Redesigning a Minibinder Surface, One Change at a Time

The target is a DUF4595 domain-containing protein from Sphingobacterium, possibly shown here as one domain of a longer chain. The binder is an 89-residue minibinder. Every structure and every binding outcome below was computed, not measured at the bench.

Target sequence: MKKLAIAKQICTLSIVGLMLFSCSKNDSDNPLEPIKDGKRLSKIETDVDNYMEFKYTNGALTELVDVSGGELSRSTITYHNNRPVEVRHSDGKIKFVYEDDRLVKEELYATDAQTANAYNQYVYQGKQVKEVTGYGLLESEVPYFKRKMFYNPNGEVERVEIYTVNDEDELELSIKTSYEYDNKTNPYATSAGNYLALFTQTYSRHNVVKETTVDETGELHQVITTSYTYDKDGYPLTAIEKTVNNGGDPVTVNKKFIYVP

Starting design: MLKLRIEKVKDENGNPVYALVLEEDDEVLAVIPANGSADTVTDKDGKEYTVKAFKLGDLLVVEVSRDGKVLALSMPVRERPEIPLRDLD

The predicted pose of the binder on its target:
Amino acid sequence: MKKLAIAKQICTLSIVGLMLFSCSKNDSDNPLEPIKDGKRLSKIETDVDNYMEFKYTNGALTELVDVSGGELSRSTITYHNNRPVEVRHSDGKIKFVYEDDRLVKEELYATDAQTANAYNQYVYQGKQVKEVTGYGLLESEVPYFKRKMFYNPNGEVERVEIYTVNDEDELELSIKTSYEYDNKTNPYATSAGNYLALFTQTYSRHNVVKETTVDETGELHQVITTSYTYDKDGYPLTAIEKTVNNGGDPVTVNKKFIYVP
Amino acid sequence: MLKLRIEKVKDENGNPVYALVLEEDDEVLAVIPANGSADTVTDKDGKEYTVKAFKLGDLLVVEVSRDGKVLALSMPVRERPEIPLRDLD
């Protein structure tokens, strides 16, 4: 007898609310839940001096090593009740605050700060993040920016609108970014990758192939296109990422994706 | 008013890396590589700011300080909004 798999997984609407024991089949119905039993990224490499390493302890991402221009930066991720609660780096930390099993706030601590200097506030519509508001200095309570997320029928982020503060302490539209996806597996959406308010690539279970940014008047600001090769399981092996800014020359980045054996 | 934005710049090997760009009145005052090194920026009124940025995943984490006040931000490197530094001005 074939049992209809429970279509609804244990739902976490936050970018960070990882649930390692998601319900079985029907993964396409909830793009906010991590891909169960997916491959885990080990490294994304442009060259020997530019790469990112992902390190795991007991299956959880505990360390992120970023090397840019040969300069190493190391971050550590701490967990409580199987949820990331803190990312620490040499210059400060980010703390994650949860309500009802979903991320509601990120608190930013500058270098050696004893109290938070800033925070990001999350607002949901149903299970989806609708807005994220950034407050850059707690004493002022004036928001510096707001990101509004808009979803396609598949539950993937289709567009982000970014508002920034003006001279009258009001948020005004700055840019809109639209996203297009492939039909392959996004390694950032695996259980390890879904920790990550640190990665905007978790907007979909598929890989971004195009990002188009326009200003408040609709004028083209930037286009990023990405072409992938894939392994036999539909995971990226290589990417060619091309960025074209309005009025500028194209910039191309070649990436390799390396997975934990 | 002093504003900050994210740009890709080339490192010494020609590879694109992220940096924080500070401007005032359409004039670039500083380009701070996202490597965690601090730099001092002087605005057109002679005000001095200490600025540093580093990359954390897809975020640029920014600290700007002046006279004991600290502004902290995280911004997605790919979305690149322009953000005014209002509270430190």
């Amino acid at each position: 007898m074939k049992k209809l798999a429970i279509a609804k997984q244990i739902c976490t609407l936050s970018i960070v609310g990882l649930m390692l024991f998601s319900c079985s089949k029907n993964d396409s119905d909830n793009p906010l839940e991590p891909i169960k039993d997916g491959k885990r990224l080990s490294k994304i490499e442009t060259d020997v001096d530019n790469y990112m390493e992902f390190k795991y302890t007991n299956g959880a991402l505990t360390e992120l090593v970023d090397v840019s221009g040969g300069e190493l930066s190391r971050s550590t991720i701490t967990y409580h009740n199987n949820r990331p609660v803190e990312v620490r780096h040499s210059d400060g930390k980010i703390k994650f605050v949860y309500e009802d099993d979903r991320l509601v706030k990120e608190e930013l601590y500058a270098t050696d700060a004893q109290t938070a200097n800033a925070y990001n506030q999350y607002v949901y519509q149903g299970k989806q993040v609708k807005e994220v508001t950034g407050y850059g200095l707690l004493e002022s309570e004036v928001p510096y920016f707001k990101r509004k997320m808009f979803y396609n029928p598949n539950g993937e982020v289709e567009r982000v609108e970014i508002y920034t503060v003006n001279d009258e302490d009001e948020l005004e539209l700055s840019i809109k970014t639209s996203y297009e996806y492939d039909n392959k597996t996004n390694p950032y959406a695996t259980s390890a990758g879904n920790y990550l308010a640190l990665f905007t690539q978790t907007y979909s279970r598929h890989n971004v192939v195009k990002e188009t940014t326009v200003d408040e008047t609709g004028e083209l600001h930037q286009v990023i296109t990405t072409s992938y090769t894939y392994d036999k399981d539909g995971y990226p092996l290589t990417a060619i990422e091309k960025t074209v800014n309005n009025g500028g020359d194209p910039v191309t980045v070649n990436k390799k994706f390396i997975y934990v054996p | 008013m002093l504003k900050l934005r994210i740009e890709k710049v080339k490192d010494e090997n020609g590879n694109p890396v992220y940096a924080l760009v500070l401007e005032e009145d359409d004039e670039v005052l500083a380009v701070i590589p996202a490597n965690g090194s601090a730099d001092t920026v002087t605005d057109k009124d002679g005000k001095e700011y200490t600025v540093k940025a580093f990359k954390l995943g897809d975020l640029l984490v920014v600290e700007v300080s002046r006279d004991g006040k600290v502004l902290a931000l995280s911004m997605p490197v790919r979305e690149r909004p322009e953000i005014p530094l209002r509270d430190l001005d």

The starting design lay mainly across β-strands of the target. At one edge, K8 formed a salt bridge with the target's E241. In the middle, K52 and K55 paired with the target's D91 and D66, F54 and L56 covered H89, V87 and L198, and L71 rested on G136 and Y144. The C-terminal stretch added charged pairs, R78 with E211, E79 with R147 and R86 with D169, along with prolines against nonpolar side chains. This design was the first template. Each trial altered the current template, which was replaced only when a new design was predicted to bind better.

1. The first design carried M1F, a change at the binder's N-terminal loop. M1 had made only slight contact with the target's D167. Taken alone, the M1F variant may well bind the target far less tightly than the template, by prediction, so the template stayed. F1 found no steady partner, and the whole binder shifted. Contacts elsewhere were lost, including the K52 salt bridge with D91 and the N15 hydrogen bond to D47. The contacts of residue 1 itself do not explain so large a drop.

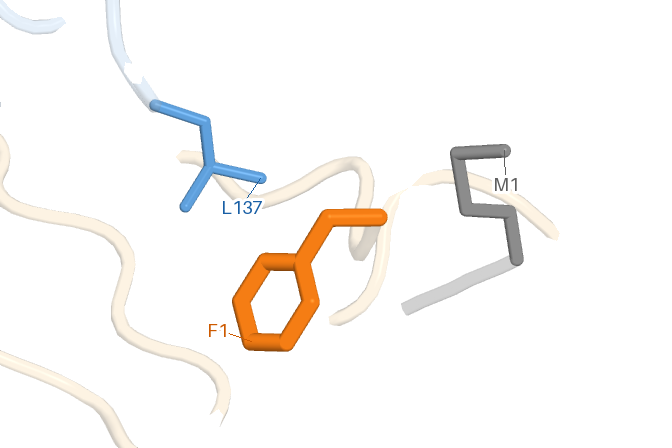
M1F, with the old side chain in gray, the new one in orange and the target's L137 in blue; the old binder is laid onto the new pose. Each close-up shows one of several predicted models, with close polar atoms joined by dashes; the description keeps to bonds found in a majority of the models.

2. The second design carried R78K, in a loop near the C-terminus. R78 had formed a salt bridge with the target's E211. In this binder, R78K was predicted to leave binding about the same, and the template was kept. K78 bridged both E211 and E241, while K8 lost its own bridge to E241. The likely reason for the even result is that lysine preserved the positive charge facing this acidic patch.

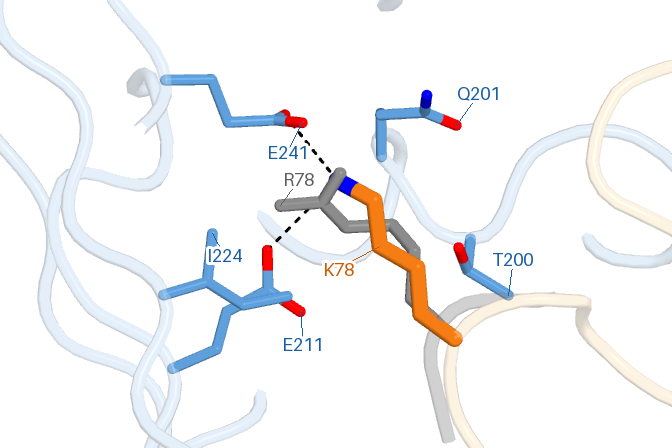
R78K beside the target's T200, Q201, E211, I224 and E241.

3. The third design carried L73H, on strand 7. L73 had lightly touched the target's L108, G136, Y144 and F145. If the binder is given L73H, it will likely bind the target worse, according to the prediction; the template was unchanged. H73 did settle against Y144, but N15 lost its hydrogen bond to D47 and P16 its contact with V251. A plausible reason is that the more polar histidine suited this largely nonpolar pocket less well than leucine.

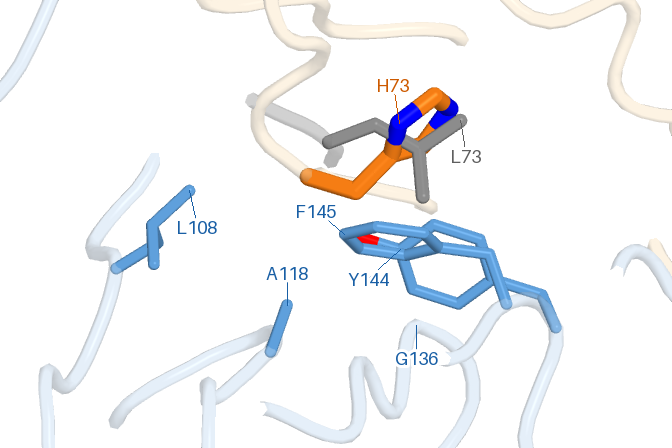
L73H beside the target's L108, A118, G136, Y144 and F145.

4. The fourth design carried D58E, in the loop before strand 6. D58 had paired backbone to backbone with the target's L198, lain against F199 and hydrogen-bonded to the backbone of T200. Predicted affinity class for D58E: essentially unaltered, so the template stayed. E58 kept the backbone pairing and the F199 contact, and it traded the T200 bond for contact with Q201. The change kept the acidic charge and added only a little length, which probably explains the small effect.

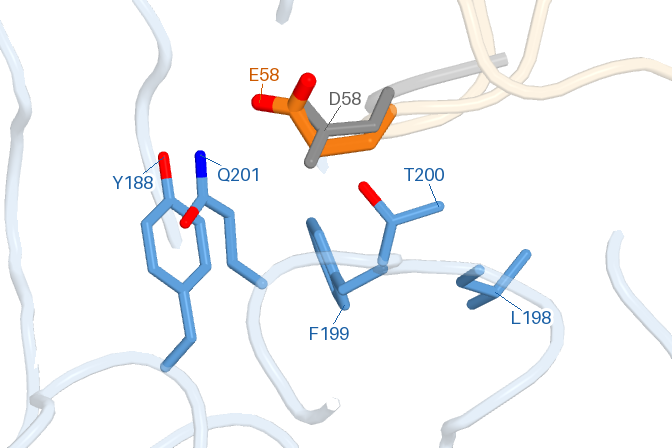
D58E beside the target's Y188, L198, F199, T200 and Q201.

5. The fifth design carried L71F, on strand 7. L71 had rested on the target's G136 and Y144. The binder bearing L71F was predicted to stick to the target about as well as the template, which was retained. F71 held both contacts and added L137, while E63 and E79 each lost a hydrogen bond elsewhere. The surface here seems to accept either nonpolar side chain, with the wider contact perhaps offset by those losses.

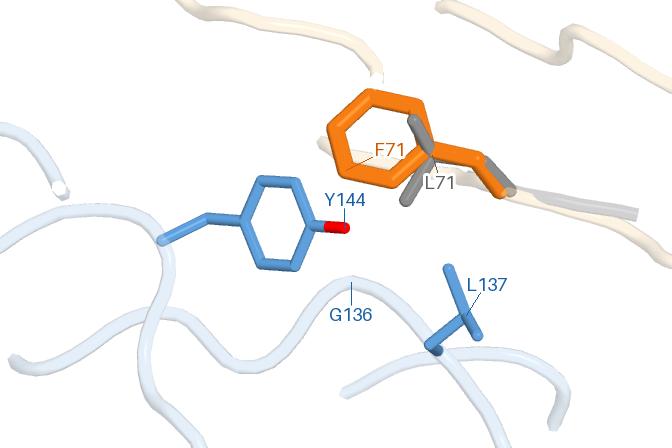
L71F beside the target's G136, L137 and Y144.

6. The sixth design combined D58I + S74T + E79F. D58 had made the contacts described above, and S74, on strand 7, had hydrogen-bonded to the target's N120. E79, in the C-terminal loop, had formed a salt bridge with R147, touched V160 and I162, and hydrogen-bonded to Y179 and Y203. In silico, D58I + S74T + E79F should lower affinity for the target, and the template stayed. I58 kept its backbone pairing, and T74 kept N120 and gained contact with L108. F79 covered R147, V160, I162, Y179 and Q201, but without any salt bridge or hydrogen bond. Losing the charge opposite R147 may have mattered, though the three changes cannot be separated.

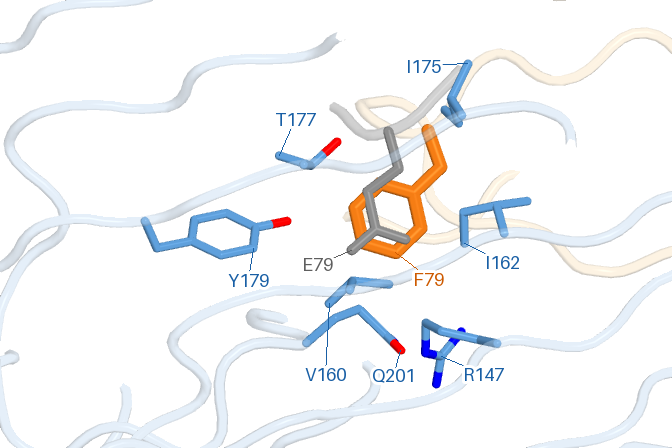
E79F beside the target's R147, V160, I162, I175, T177, Y179 and Q201.

7. The seventh design combined N15R + D58Y + R86Y. N15, on strand 2, had hydrogen-bonded to the target's D47; D58 had its contacts with L198, F199 and T200; and R86, near the C-terminus, had formed a salt bridge with D169. Taken together, these changes may well leave the binder holding the target about as tightly as the template, by prediction, and the template was kept. R15 formed a salt bridge with D49, Y58 met Y188 and F199, and Y86 lay against V165, N166 and D167. One salt bridge was gained as another was lost, which may be why the set came out even.

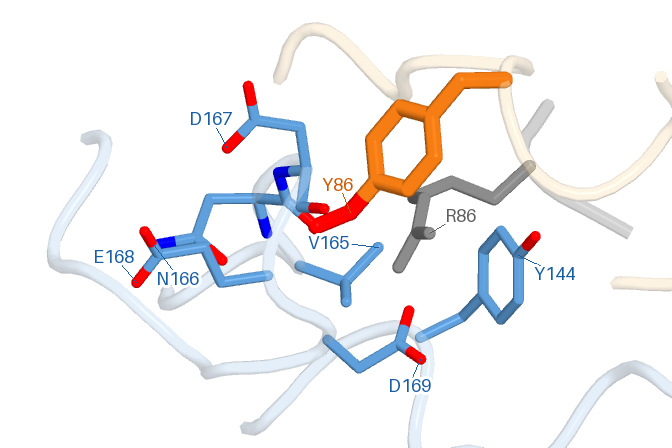
R86Y beside the target's Y144, V165, N166, D167, E168 and D169.

8. The eighth design carried D87E, close to the C-terminus. D87 had touched the target's L137 and hydrogen-bonded to Y144. In this binder, D87E was predicted not to alter binding appreciably, so the template remained. E87 kept L137 and exchanged Y144 for a hydrogen bond to S140, but it also sat near D169, another acid. The swap of one polar partner for another probably accounts for the small effect.

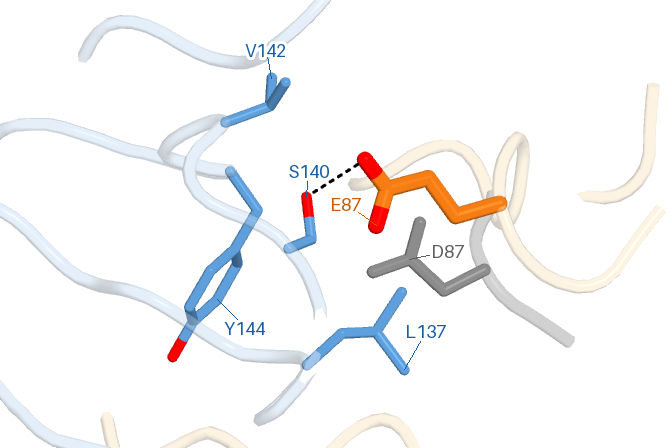
D87E beside the target's L137, S140, V142 and Y144.

9. The ninth design carried K8R, on strand 1. K8 had formed a salt bridge with the target's E241 and a hydrogen bond to T243. If the binder is given K8R, it will likely bind the target better, according to the prediction, and this design became the new template. R8 kept the bridge to E241 but lost the bond to T243, so its own contacts do not explain the gain. Far from the change, R86 gained a salt bridge with D167 and hydrogen bonds to Y144 and to the backbone of D167, which may have contributed.

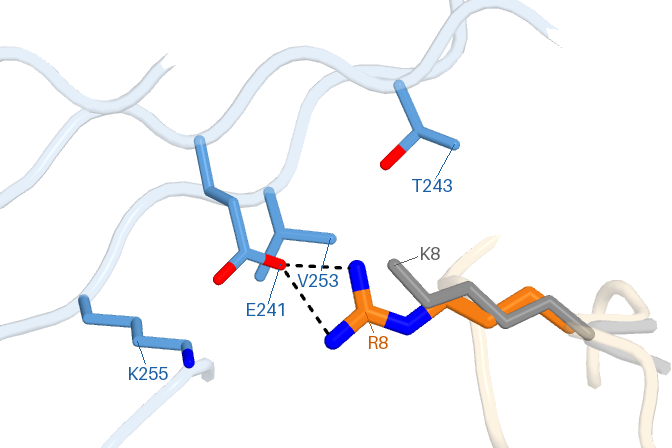
K8R beside the target's E241, T243, V253 and K255.

10. The tenth design, built on the K8R template, combined A34M + R78Y + E79V. A34, on strand 3, had no steady target contact. R78 had bridged the target's E211 and bonded through its backbone to Q222, while E79 had bridged R147, touched I162 and T177, and hydrogen-bonded to Y179 and Y203. Predicted affinity class for A34M + R78Y + E79V: severely compromised, leaving the K8R template in place. M34 still touched nothing steadily, Y78 reached only Q201, V79 made no steady contact, and the binder adopted a different pose. Removing two charged side chains at once plausibly weakened this edge, but the blame cannot be divided among the three.

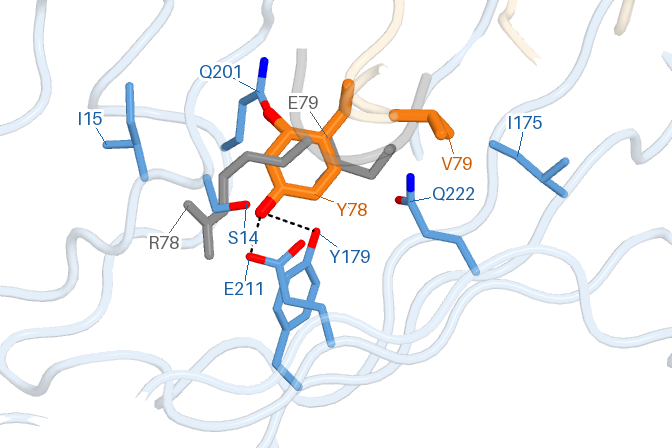
R78Y and E79V beside the target's S14, I15, I175, Y179, Q201, E211 and Q222.

11. The eleventh design carried N35H, in a loop. N35 had lain against the target's E71. The binder bearing N35H was predicted to stick to the target worse than the template, which was kept. H35 rested on S68 instead, and the binder shifted. D58 lost its backbone pairing with L198, and L71 lost G136. The bulkier ring may have fitted poorly beside E71, although the wider shift makes a local cause uncertain.

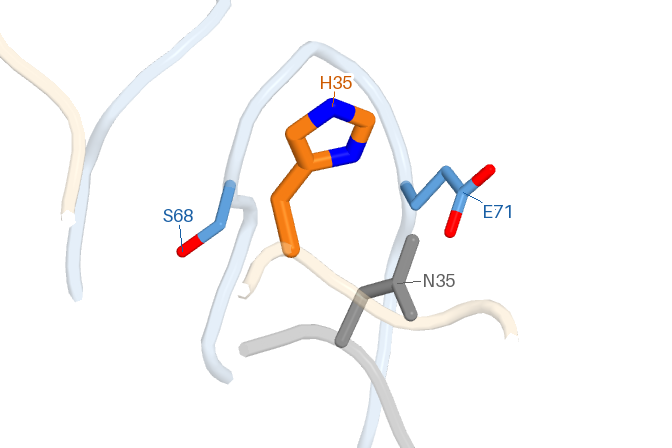
N35H beside the target's S68 and E71.

12. The twelfth design combined L4A + P16I + P84A. L4, on strand 1, had no steady target contact; P16, on strand 2, had rested on the target's V251; and P84, in the C-terminal loop, had covered V165. In silico, L4A + P16I + P84A should lower affinity for the target, and the template stayed. A4 remained without a partner, I16 only grazed N50, and A84 kept a trace of contact with V165. A72 and R86 also lost hydrogen bonds. Reduced nonpolar contact is a reasonable explanation, but no single change can be held responsible.

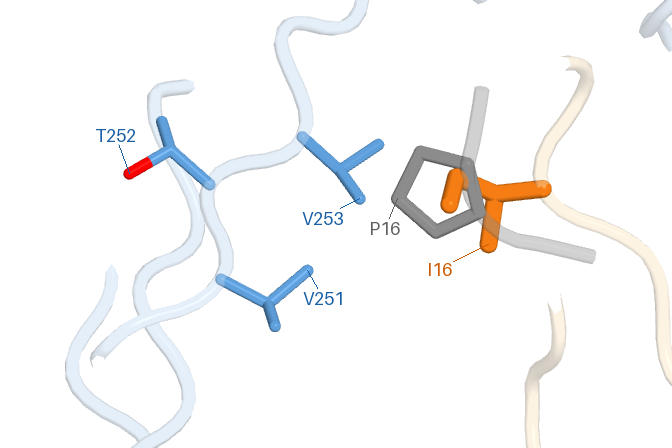
P16I beside the target's V251, T252 and V253.

13. The thirteenth design carried E63Q, on strand 6. E63 had lain against the target's A110. Taken alone, the E63Q variant may well bind the target about as tightly as the template, by prediction, so the template did not change. Q63 kept A110 and hydrogen-bonded to T111 and to the backbone of D91 and T111. The neutral side chain evidently suited this polar spot, yet the contacts do not show why the added bonds brought no predicted gain.

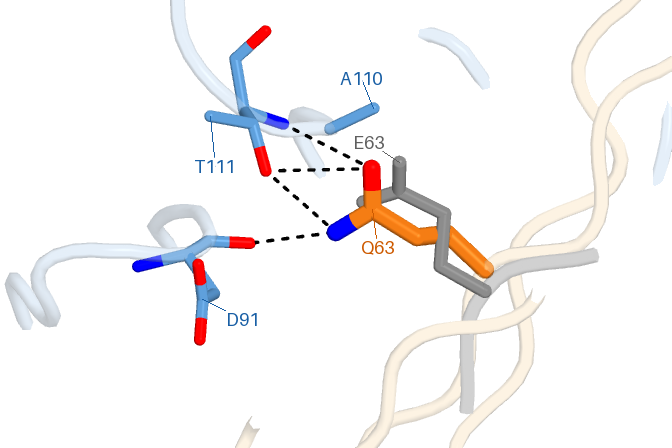
E63Q beside the target's D91, A110 and T111.

14. The fourteenth design carried L73E, on strand 7. L73 had rested on the target's Y144. In this binder, L73E was predicted to reduce binding, and the template was retained. E73 touched Y144 and F145, but N35 lost E71, and R86 lost its contacts with D167 apart from the salt bridge. The likely reason is that a charged side chain is poorly matched to these aromatic neighbors.

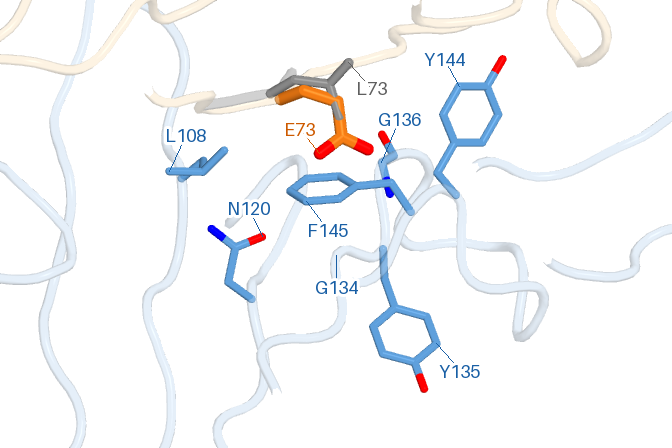
L73E beside the target's L108, N120, G134, Y135, G136, Y144 and F145.

15. The fifteenth design combined F54Y + E63Q + A72V. F54, on strand 5, had covered the target's H89; E63 had touched A110; and A72, on strand 7, had paired backbone to backbone with G136. If the binder is given F54Y + E63Q + A72V, it will likely bind the target better, according to the prediction, and this design became the template. Y54 touched both H89 and D91, and Q63 hydrogen-bonded to T111. V72 kept the G136 pairing and added contact with L108, A110 and N117. Since E63Q alone had made little difference on the same template, the larger nonpolar side chain at 72 may have helped, but F54Y was never separated from it.

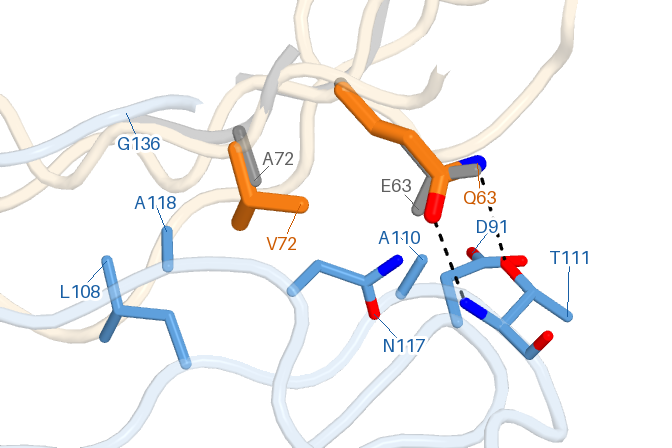
A72V and E63Q beside the target's D91, L108, A110, T111, N117, A118 and G136.

The fifteenth design was the overall best, predicted to bind better than the starting design. It differs from the start by K8R + F54Y + E63Q + A72V.

Final design: MLKLRIERVKDENGNPVYALVLEEDDEVLAVIPANGSADTVTDKDGKEYTVKAYKLGDLLVVQVSRDGKVLVLSMPVRERPEIPLRDLD

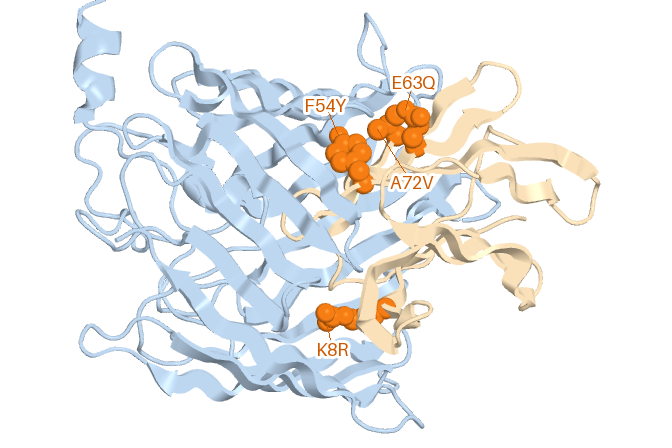
The whole final complex, with the target in pale blue, the binder in pale orange and the side chains that differ from the start as orange spheres.

What this target wants from a binder

The predictions favor positive charge where the target is acidic. Arginine at 8, facing E241, was preferred to lysine, while at 78, facing E211, either served. K52 and K55, opposite D91 and D66, were never varied and are sensible to keep. At 79 an acid facing R147 looks valuable: phenylalanine and valine there both appeared in weaker designs, though always alongside other changes.

The center of strand 7 favors nonpolar side chains. Leucine at 73 was preferred to both histidine and glutamate, each tested alone, and leucine and phenylalanine were equivalent at 71. Valine at 72 and tyrosine at 54 are promising, but their shares of the gain remain unresolved.

Other positions were more forgiving. Glutamate or glutamine served at 63, and aspartate or glutamate at 58 and 87. The predictions advise against histidine at 35 and phenylalanine at 1, the latter for no clear reason. Keeping the prolines at 16 and 84 is the cautious choice, since they were replaced only together, with L4 changed as well. Above all, avoid placing polar or charged groups at 73, and avoid stripping the charges from 78 and 79 together.